# Fitting a minibinder to a phosphohydrolase surface

How can a binder cover exposed hydrophobic side chains while also satisfying the charges and hydrogen-bonding groups around them? This site on a Tepidibacillus phosphohydrolase poses that problem, mixing aromatic and aliphatic residues with lysines and a polar loop.

Target sequence: MIEKAVAELKQYFILDEKRVAYGLKVLQHAEEIAEQEQIQDEKMKQVIALTSLFSHIGIQEAEKKYRSTGGKYQELEGPPIAKEILERSGVEQDVIDRTLYIIGHQYTFNKIDGIDFQIIWEAKLLVNLEEKNLYHDPQHYPDMDRIFSTQAGKEKLKKLFNIN

Starting minibinder, 86 residues: MKKEKKEKFYDQANDIFSELFEAGDHITEDDQEDIMDEAEEELLELIEEVEDEDDDEDDKEEVKAVLYQYISVMKILFIIFFFSPQ

The two are predicted to dock like this:
Amino acid sequence: MIEKAVAELKQYFILDEKRVAYGLKVLQHAEEIAEQEQIQDEKMKQVIALTSLFSHIGIQEAEKKYRSTGGKYQELEGPPIAKEILERSGVEQDVIDRTLYIIGHQYTFNKIDGIDFQIIWEAKLLVNLEEKNLYHDPQHYPDMDRIFSTQAGKEKLKKLFNIN
Amino acid sequence: MKKEKKEKFYDQANDIFSELFEAGDHITEDDQEDIMDEAEEELLELIEEVEDEDDDEDDKEEVKAVLYQYISVMKILFIIFFFSPQ
């Protein structure tokens, strides 16, 4: 299932490998956090993996329609695209519905309503901190411990900031 | 202050945040800072609205504390998700 989802992502983002790379980096962090948080529900693990891979699936359509990759436009355009791909891939509807909810609210932090969503949130933050080289001055981010709530995510953040 | 009234203030704060996520990556670094400064100003104005309410002072302090936290977190989230220093 995940191998097919990666193939669908690569086909959708043909010639835009950075978007595929982003999804794979989010997936790596999210699965490591989920393992350390002892997530064992198979449907929840599917939601975490698929949401990680497809979190940016709306970015090209957002730019095309609105001349903006802004989070609100990605939340608007991502779910219909992911829905079509996931349905033809044979993913169960409750997994699809949860995946689309998270993609559709991924930049609306007051809508985080479960550990699956929180894990995606933390994984995306870690990837963005790494890619933008924002981890060198941790004093510029004094409230990061209020953004990260999982123990695994907090440990990954500390390692990234090289904080004891 | 009733729970519903507190939640309306929090919803207003989230509306201000959602405007930041409309900015996207096509605007300049200076424009991004201006958008953040405007959002902070709007949140500070909302805090003043809470202070002006005819409600219990403990409830008003609770709501203001949350709104001040929105300001602190807003700047971090905008930078991490949308600011491009390179």

Nothing here comes from a binding measurement: every structure and outcome is a prediction.

The binder meets the target through its first and third helices. Each variant is made from the running best, initially the starting design, and compared with it. Mutated residues always belong to the binder.

## 1. Asp25Glu and Phe81Tyr

Asp25, in helix 1, hydrogen-bonds to target Thr69 near the like-charged Glu63. Phe81, in helix 3, lies against target Tyr107, Trp121, Lys124, Leu125 and Asn128. What do a longer acid and a ring hydroxyl bring?

Prediction: Binding is essentially unchanged, and the starting design stays. Glu25 hydrogen-bonds to the target loop's backbone, while Tyr81 bonds to target Asn128 but retains packing only with Tyr107. New hydrogen bonds may offset lost packing.

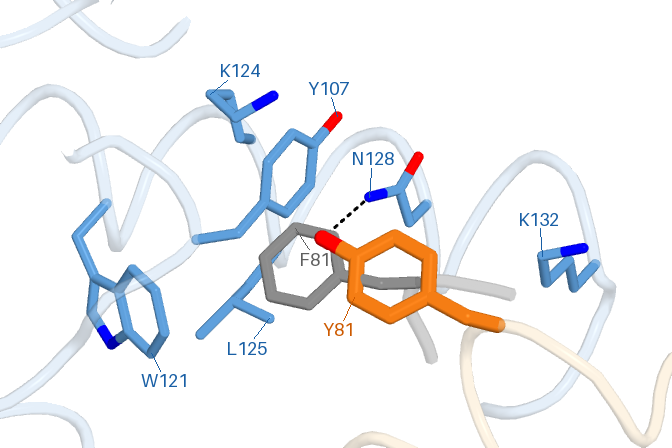
Phe81Tyr among target Tyr107, Trp121, Leu125 and Asn128, with the old side chain gray, the new one orange and target residues blue. Throughout, dashed lines are the polar contacts of just the one model drawn; only those that persist from model to model count as bonds in the text.

## 2. His26Leu, Ile80Leu and Phe81Ile

His26 contacts target Ser68 and the Arg67 backbone, Ile80 rests against target Leu125, Leu129 and Met144, and Phe81 occupies the neighboring aromatic patch. Can leucine and isoleucine do these jobs?

Prediction: The variant is predicted to bind more weakly and is dropped. No reliable binding arrangement emerges. Side-chain shape may matter beyond hydrophobicity, but the mutations cannot be judged separately.

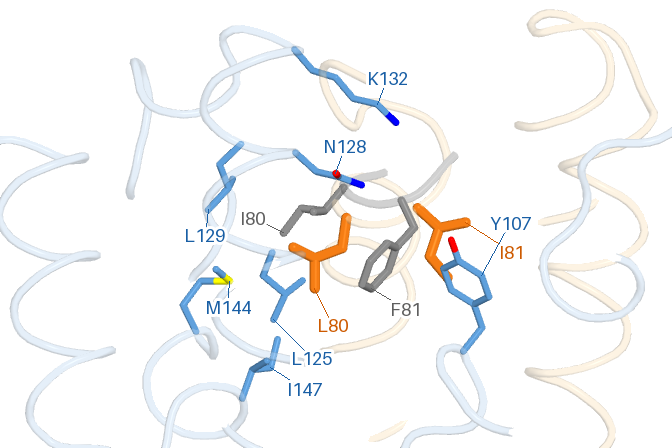
Ile80Leu and Phe81Ile, overlaid on the earlier pose beside target Tyr107, Leu125, Leu129 and Met144.

## 3. Ile76Tyr, Ile79Ala and Phe81Trp

Along helix 3, Ile76 meets target Tyr141, Asp143 and Ile147, Ile79 grazes target Tyr141, and Phe81 meets target Trp121. What follows from enlarging two side chains and trimming another?

Prediction: Computed affinity falls, so the starting design remains. The binder's placement is uncertain, leaving crowding by the larger rings as one possible explanation.

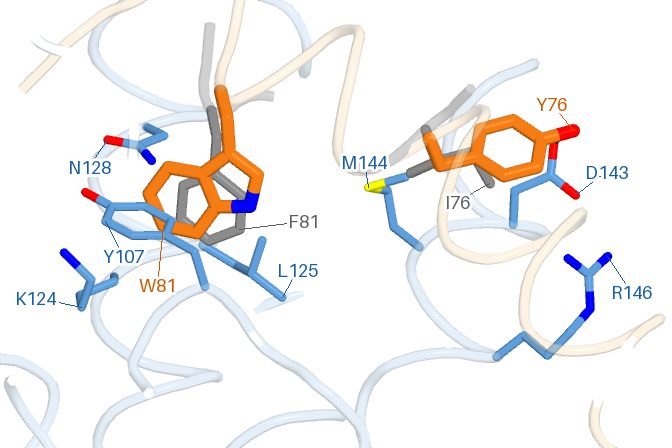
Phe81Trp and Ile76Tyr with target Tyr107, Leu125, Asp143 and Met144.

## 4. Phe83Tyr

Phe83, at the end of helix 3, hydrogen-bonds through its backbone to target Lys132. Does a hydroxyl on its ring matter?

Prediction: Modelled binding stays about the same, and Phe83 is retained. Tyr83 only brushes target Lys132, suggesting that the original bond contributes little.

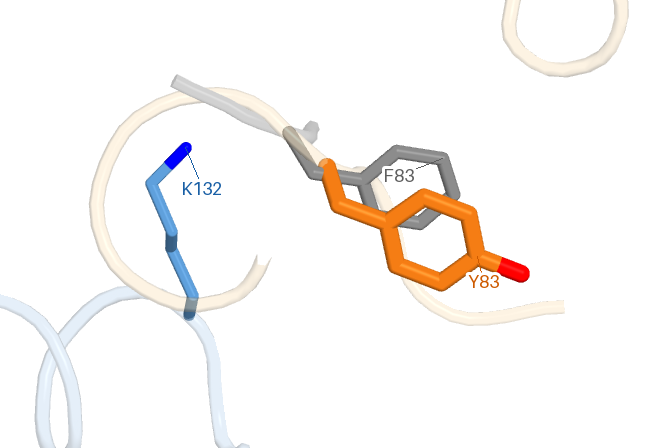
Phe83Tyr beside target Lys132.

## 5. Phe81Ile and Phe82Lys

Phe81 reaches target Tyr107 and Trp121, while Phe82 covers target Gly70, Gly71 and Tyr107. What happens when a branched chain and a cation replace these rings?

Prediction: Binding is reduced, and neither mutation is kept. There is no dependable model of the new contacts. Both variants containing Phe81Ile fare worse, which is consistent with a need for the ring, although neither isolates it.

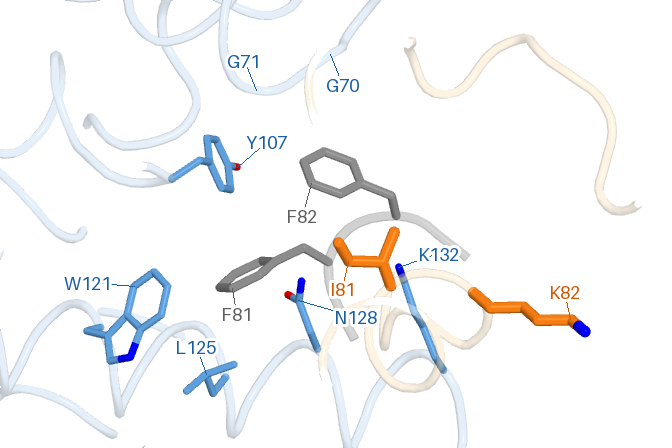
Phe81Ile and Phe82Lys, superimposed on the earlier pose near target Gly70, Gly71, Tyr107 and Trp121.

## 6. Asp25Val and Gln69Ser

Asp25 hydrogen-bonds to target Thr69, and the binder's Gln69, in helix 3, to target Arg146. How does the interface respond to a nonpolar valine and a short serine?

Prediction: Weaker binding is expected, and the variant is set aside. It cannot be placed with confidence. Valine's side chain cannot hydrogen-bond and serine has less reach, so either could be responsible.

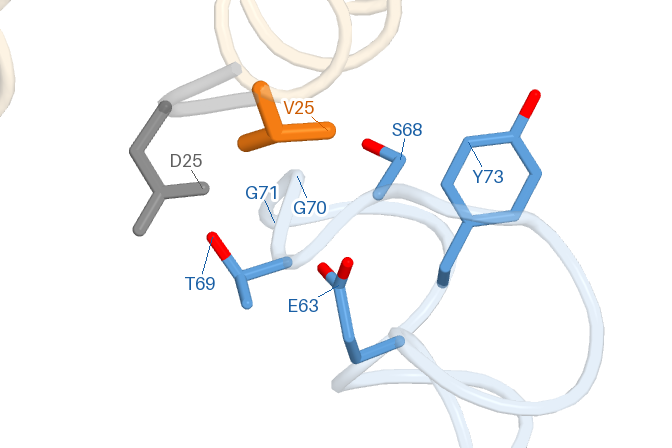
Asp25Val, laid onto the earlier pose near target Glu63, Ser68 and Thr69.

## 7. Ile80Met and Gln86Ile

Ile80 nestles among target Leu125, Leu129 and Met144, whereas the terminal Gln86 has no lasting partner. What do a flexible methionine and a hydrophobic terminus do?

Prediction: Modelled affinity falls, leaving the running best as it is. The new contacts are unresolved. As with leucine, methionine may fit less well than the beta-branched isoleucine, though other mutations accompany both.

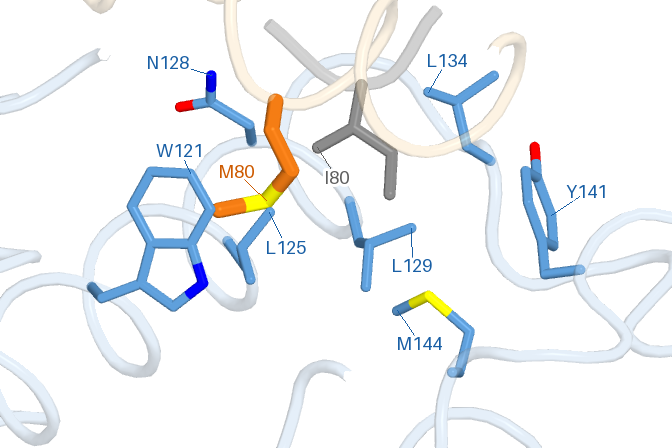
Ile80Met, overlaid on the earlier pose among target Leu125, Leu129, Tyr141 and Met144.

## 8. Ile76Thr

Ile76 lies against target Tyr141, Ile147 and the charged Asp143. How does a smaller branched residue with a hydroxyl fare?

Prediction: This variant is predicted to bind more tightly and becomes the running best. Thr76 still contacts target Tyr141 and Ile147, while binder Val73 now meets target Asp143. Threonine plausibly suits this boundary between nonpolar and charged surface, although no new hydrogen bond appears.

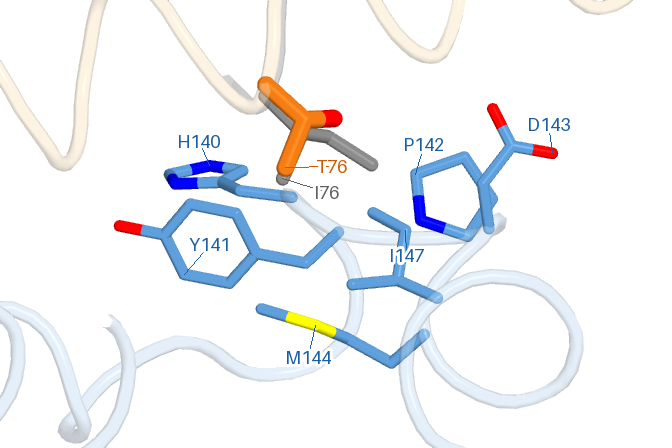
Ile76Thr with target Tyr141, Asp143, Met144 and Ile147.

## 9. Asp25Asn and Pro85Ala

Asp25 still hydrogen-bonds to target Thr69, and Pro85, in the tail, skims target Lys132. What comes of neutralizing the acid and removing proline's ring?

Prediction: Binding is reduced, and both mutations are discarded. Without a trustworthy structure, contacts cannot explain why. The lost charge or a more flexible tail might contribute.

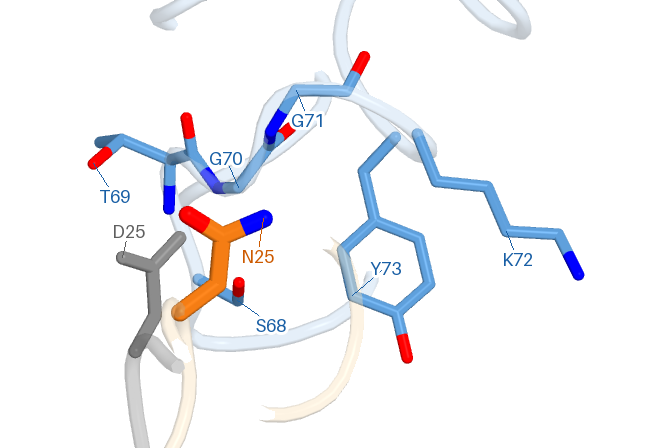
Asp25Asn, superimposed on the earlier pose beside target Ser68, Thr69 and Lys72.

## 10. Phe21Asp and Ile79Leu

Phe21, in helix 1, leans on target Tyr107, while Ile79 is at the fringe of target Lys132, Leu134 and Tyr141. What if the ring becomes an acid and the isoleucine's branch moves outward?

Prediction: Computed affinity rises, and both mutations carry forward. Asp21 sits against target Gly70 and hydrogen-bonds to the Gly71 backbone, while Leu79 settles onto target Tyr141. Binder Glu7 gains a salt bridge to target Lys111, although hydrogen bonds to target Thr69 and Arg146 disappear. Glycine leaves its backbone accessible, which may suit a short acid, but leucine's packing could equally explain the gain.

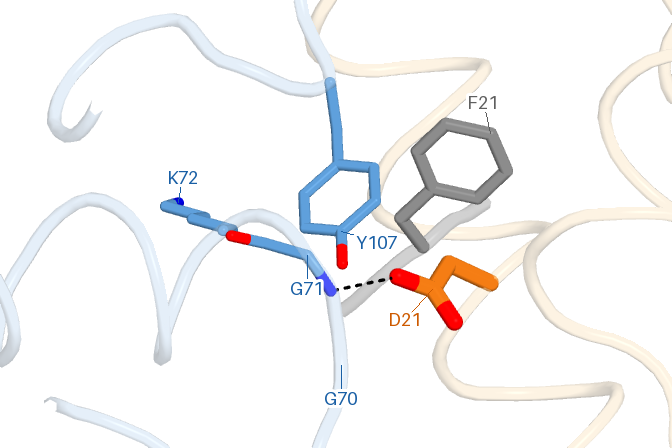
Phe21Asp with target Gly70, Gly71, Lys72 and Tyr107.

## 11. Glu22Asp

Glu22, in helix 1, hydrogen-bonds to target Tyr73. Does it matter if the same charge sits on a shorter chain?

Prediction: The variant is expected to bind more weakly, so Glu22 stays. Asp22 makes only glancing contact with target Ser68, Lys72 and Tyr73, and helix 1 loses contacts with target Phe109 and Asn110. Reach appears to matter even when charge is preserved.

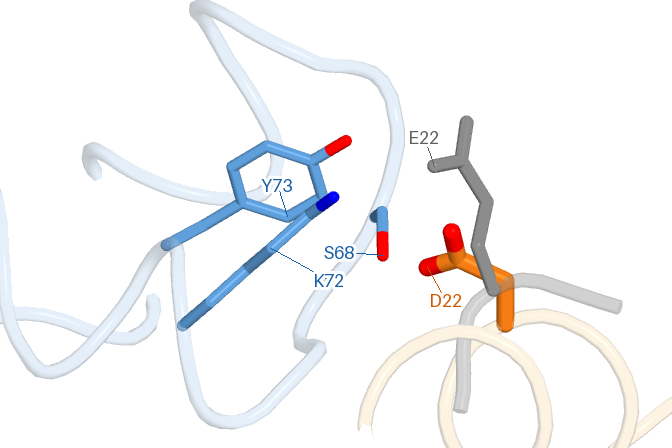
Glu22Asp near target Ser68, Lys72 and Tyr73.

## 12. Val66Met

Val66, in helix 3, makes no consistent contact with the target. What does a longer nonpolar side chain change?

Prediction: Binding is improved, and Met66 joins the running best. It lies against target Phe109 and Asn110. Methionine probably spans a gap that valine cannot, extending the interface with no contacts lost elsewhere.

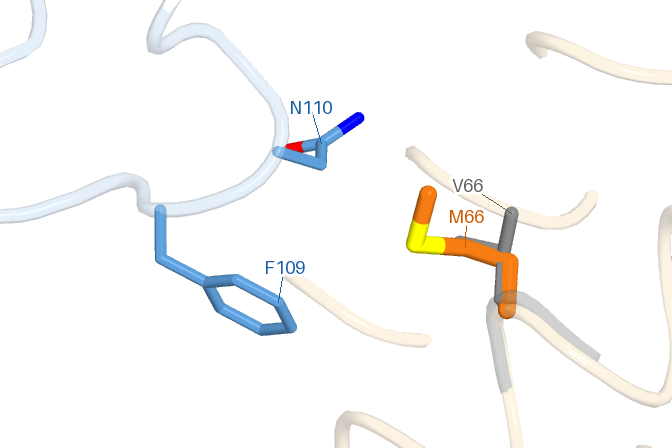
Val66Met beside target Phe109 and Asn110.

## 13. Glu22Val

Glu22 now forms a salt bridge with target Lys72 as well as its hydrogen bond to Tyr73. How does nonpolar contact compare?

Prediction: Modelled affinity falls sharply, and the mutation is rejected. Val22 touches target Tyr73 but makes neither polar interaction, and binder Met66 and Thr76 lose some packing. Together with Glu22Asp, this suggests that the position needs both length and a polar tip.

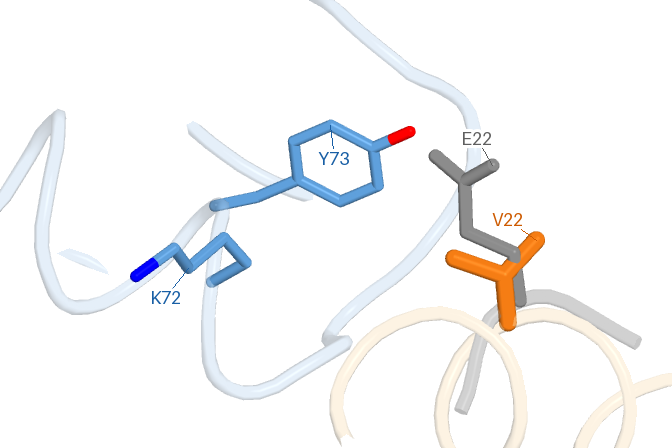
Glu22Val with target Lys72 and Tyr73.

## 14. Asp25Glu, His26Lys and Phe83Lys

In the running best, Asp25 hydrogen-bonds to target Ser68, His26 has no stable partner, and the Phe83 backbone bonds to target Lys132. What do a longer acid and two lysines do?

Prediction: Tighter binding is expected, and all three mutations are kept. Glu25 hydrogen-bonds to target Ser68 and Thr69, including the latter's backbone. Neither new lysine engages the target appreciably, and binder Glu22 loses its salt bridge. Glu25 is a tempting explanation, but it brings no net gain alongside Phe81Tyr in variant 1, so the lysines or the surrounding sequence may matter.

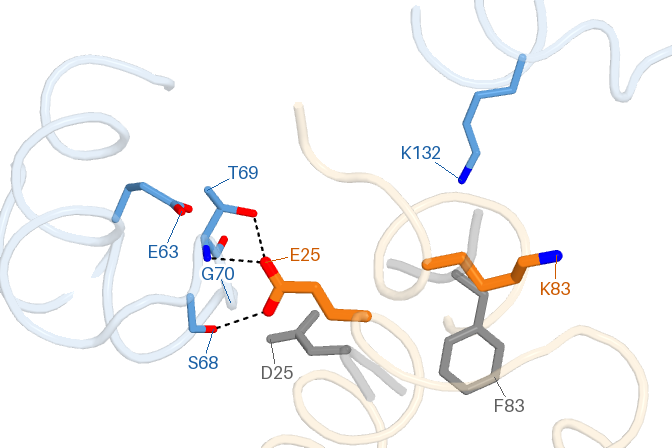
Asp25Glu and Phe83Lys with target Ser68, Thr69, Gly70 and Lys132.

## 15. Tyr68Arg and Val73Leu

In helix 3, Tyr68 has no persistent target contact, while Val73 touches target Phe109 and Ile147. What results from adding charge at one position and bulk at the other?

Prediction: Computed affinity holds roughly level, and the running best stands. Arg68 finds no steady partner and Leu73 meets the same residues as valine, so the extra bulk seems merely tolerated.

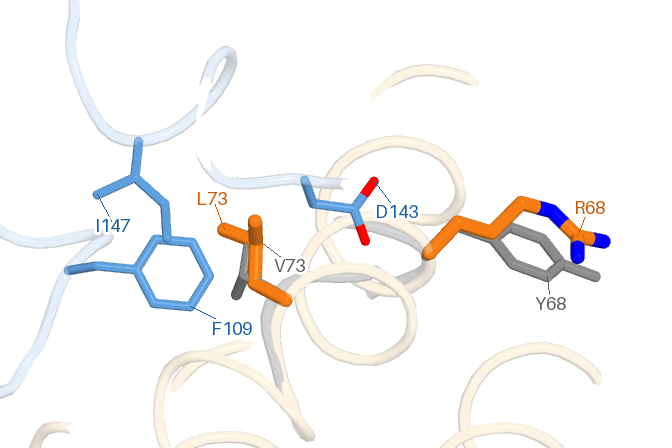
Val73Leu and Tyr68Arg with target Phe109, Asp143 and Ile147.

## What this target wants from a binder

The best design overall is variant 14, which is predicted to bind far more tightly than the start. It carries Phe21Asp, Asp25Glu, His26Lys, Val66Met, Ile76Thr, Ile79Leu and Phe83Lys.

Final sequence: MKKEKKEKFYDQANDIFSELDEAGEKITEDDQEDIMDEAEEELLELIEEVEDEDDDEDDKEEVKAMLYQYISVMKTLFLIFFKSPQ

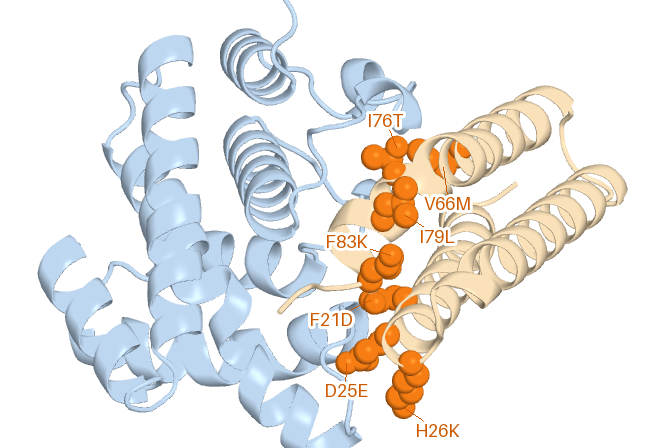
The whole final complex, with the target pale blue, the binder pale orange and side chains that differ from the start as orange spheres.

The predictions favor a closely fitted, mostly nonpolar helix 3. Binder Ile80 and Phe81 cover the patch around target Tyr107, Trp121, Leu125 and Leu129. A small threonine at 76 and a leucine at 79 meet target Tyr141, while a long methionine at 66 and either valine or leucine at 73 meet target Phe109.

On helix 1, they favor hydrogen-bonding acids of suitable length: aspartate at 21 for the target's Gly71 backbone, glutamate at 22 for its Tyr73, and glutamate at 25 for its Ser68 and Thr69. Single mutations support Glu22, Met66 and Thr76, whereas the other preferences rest on combined changes.

The predictions argue against shortening Glu22 and especially against making it valine. More tentatively, they disfavor removing the charge at 25, replacing Ile80, or exchanging Phe81 for isoleucine or tryptophan.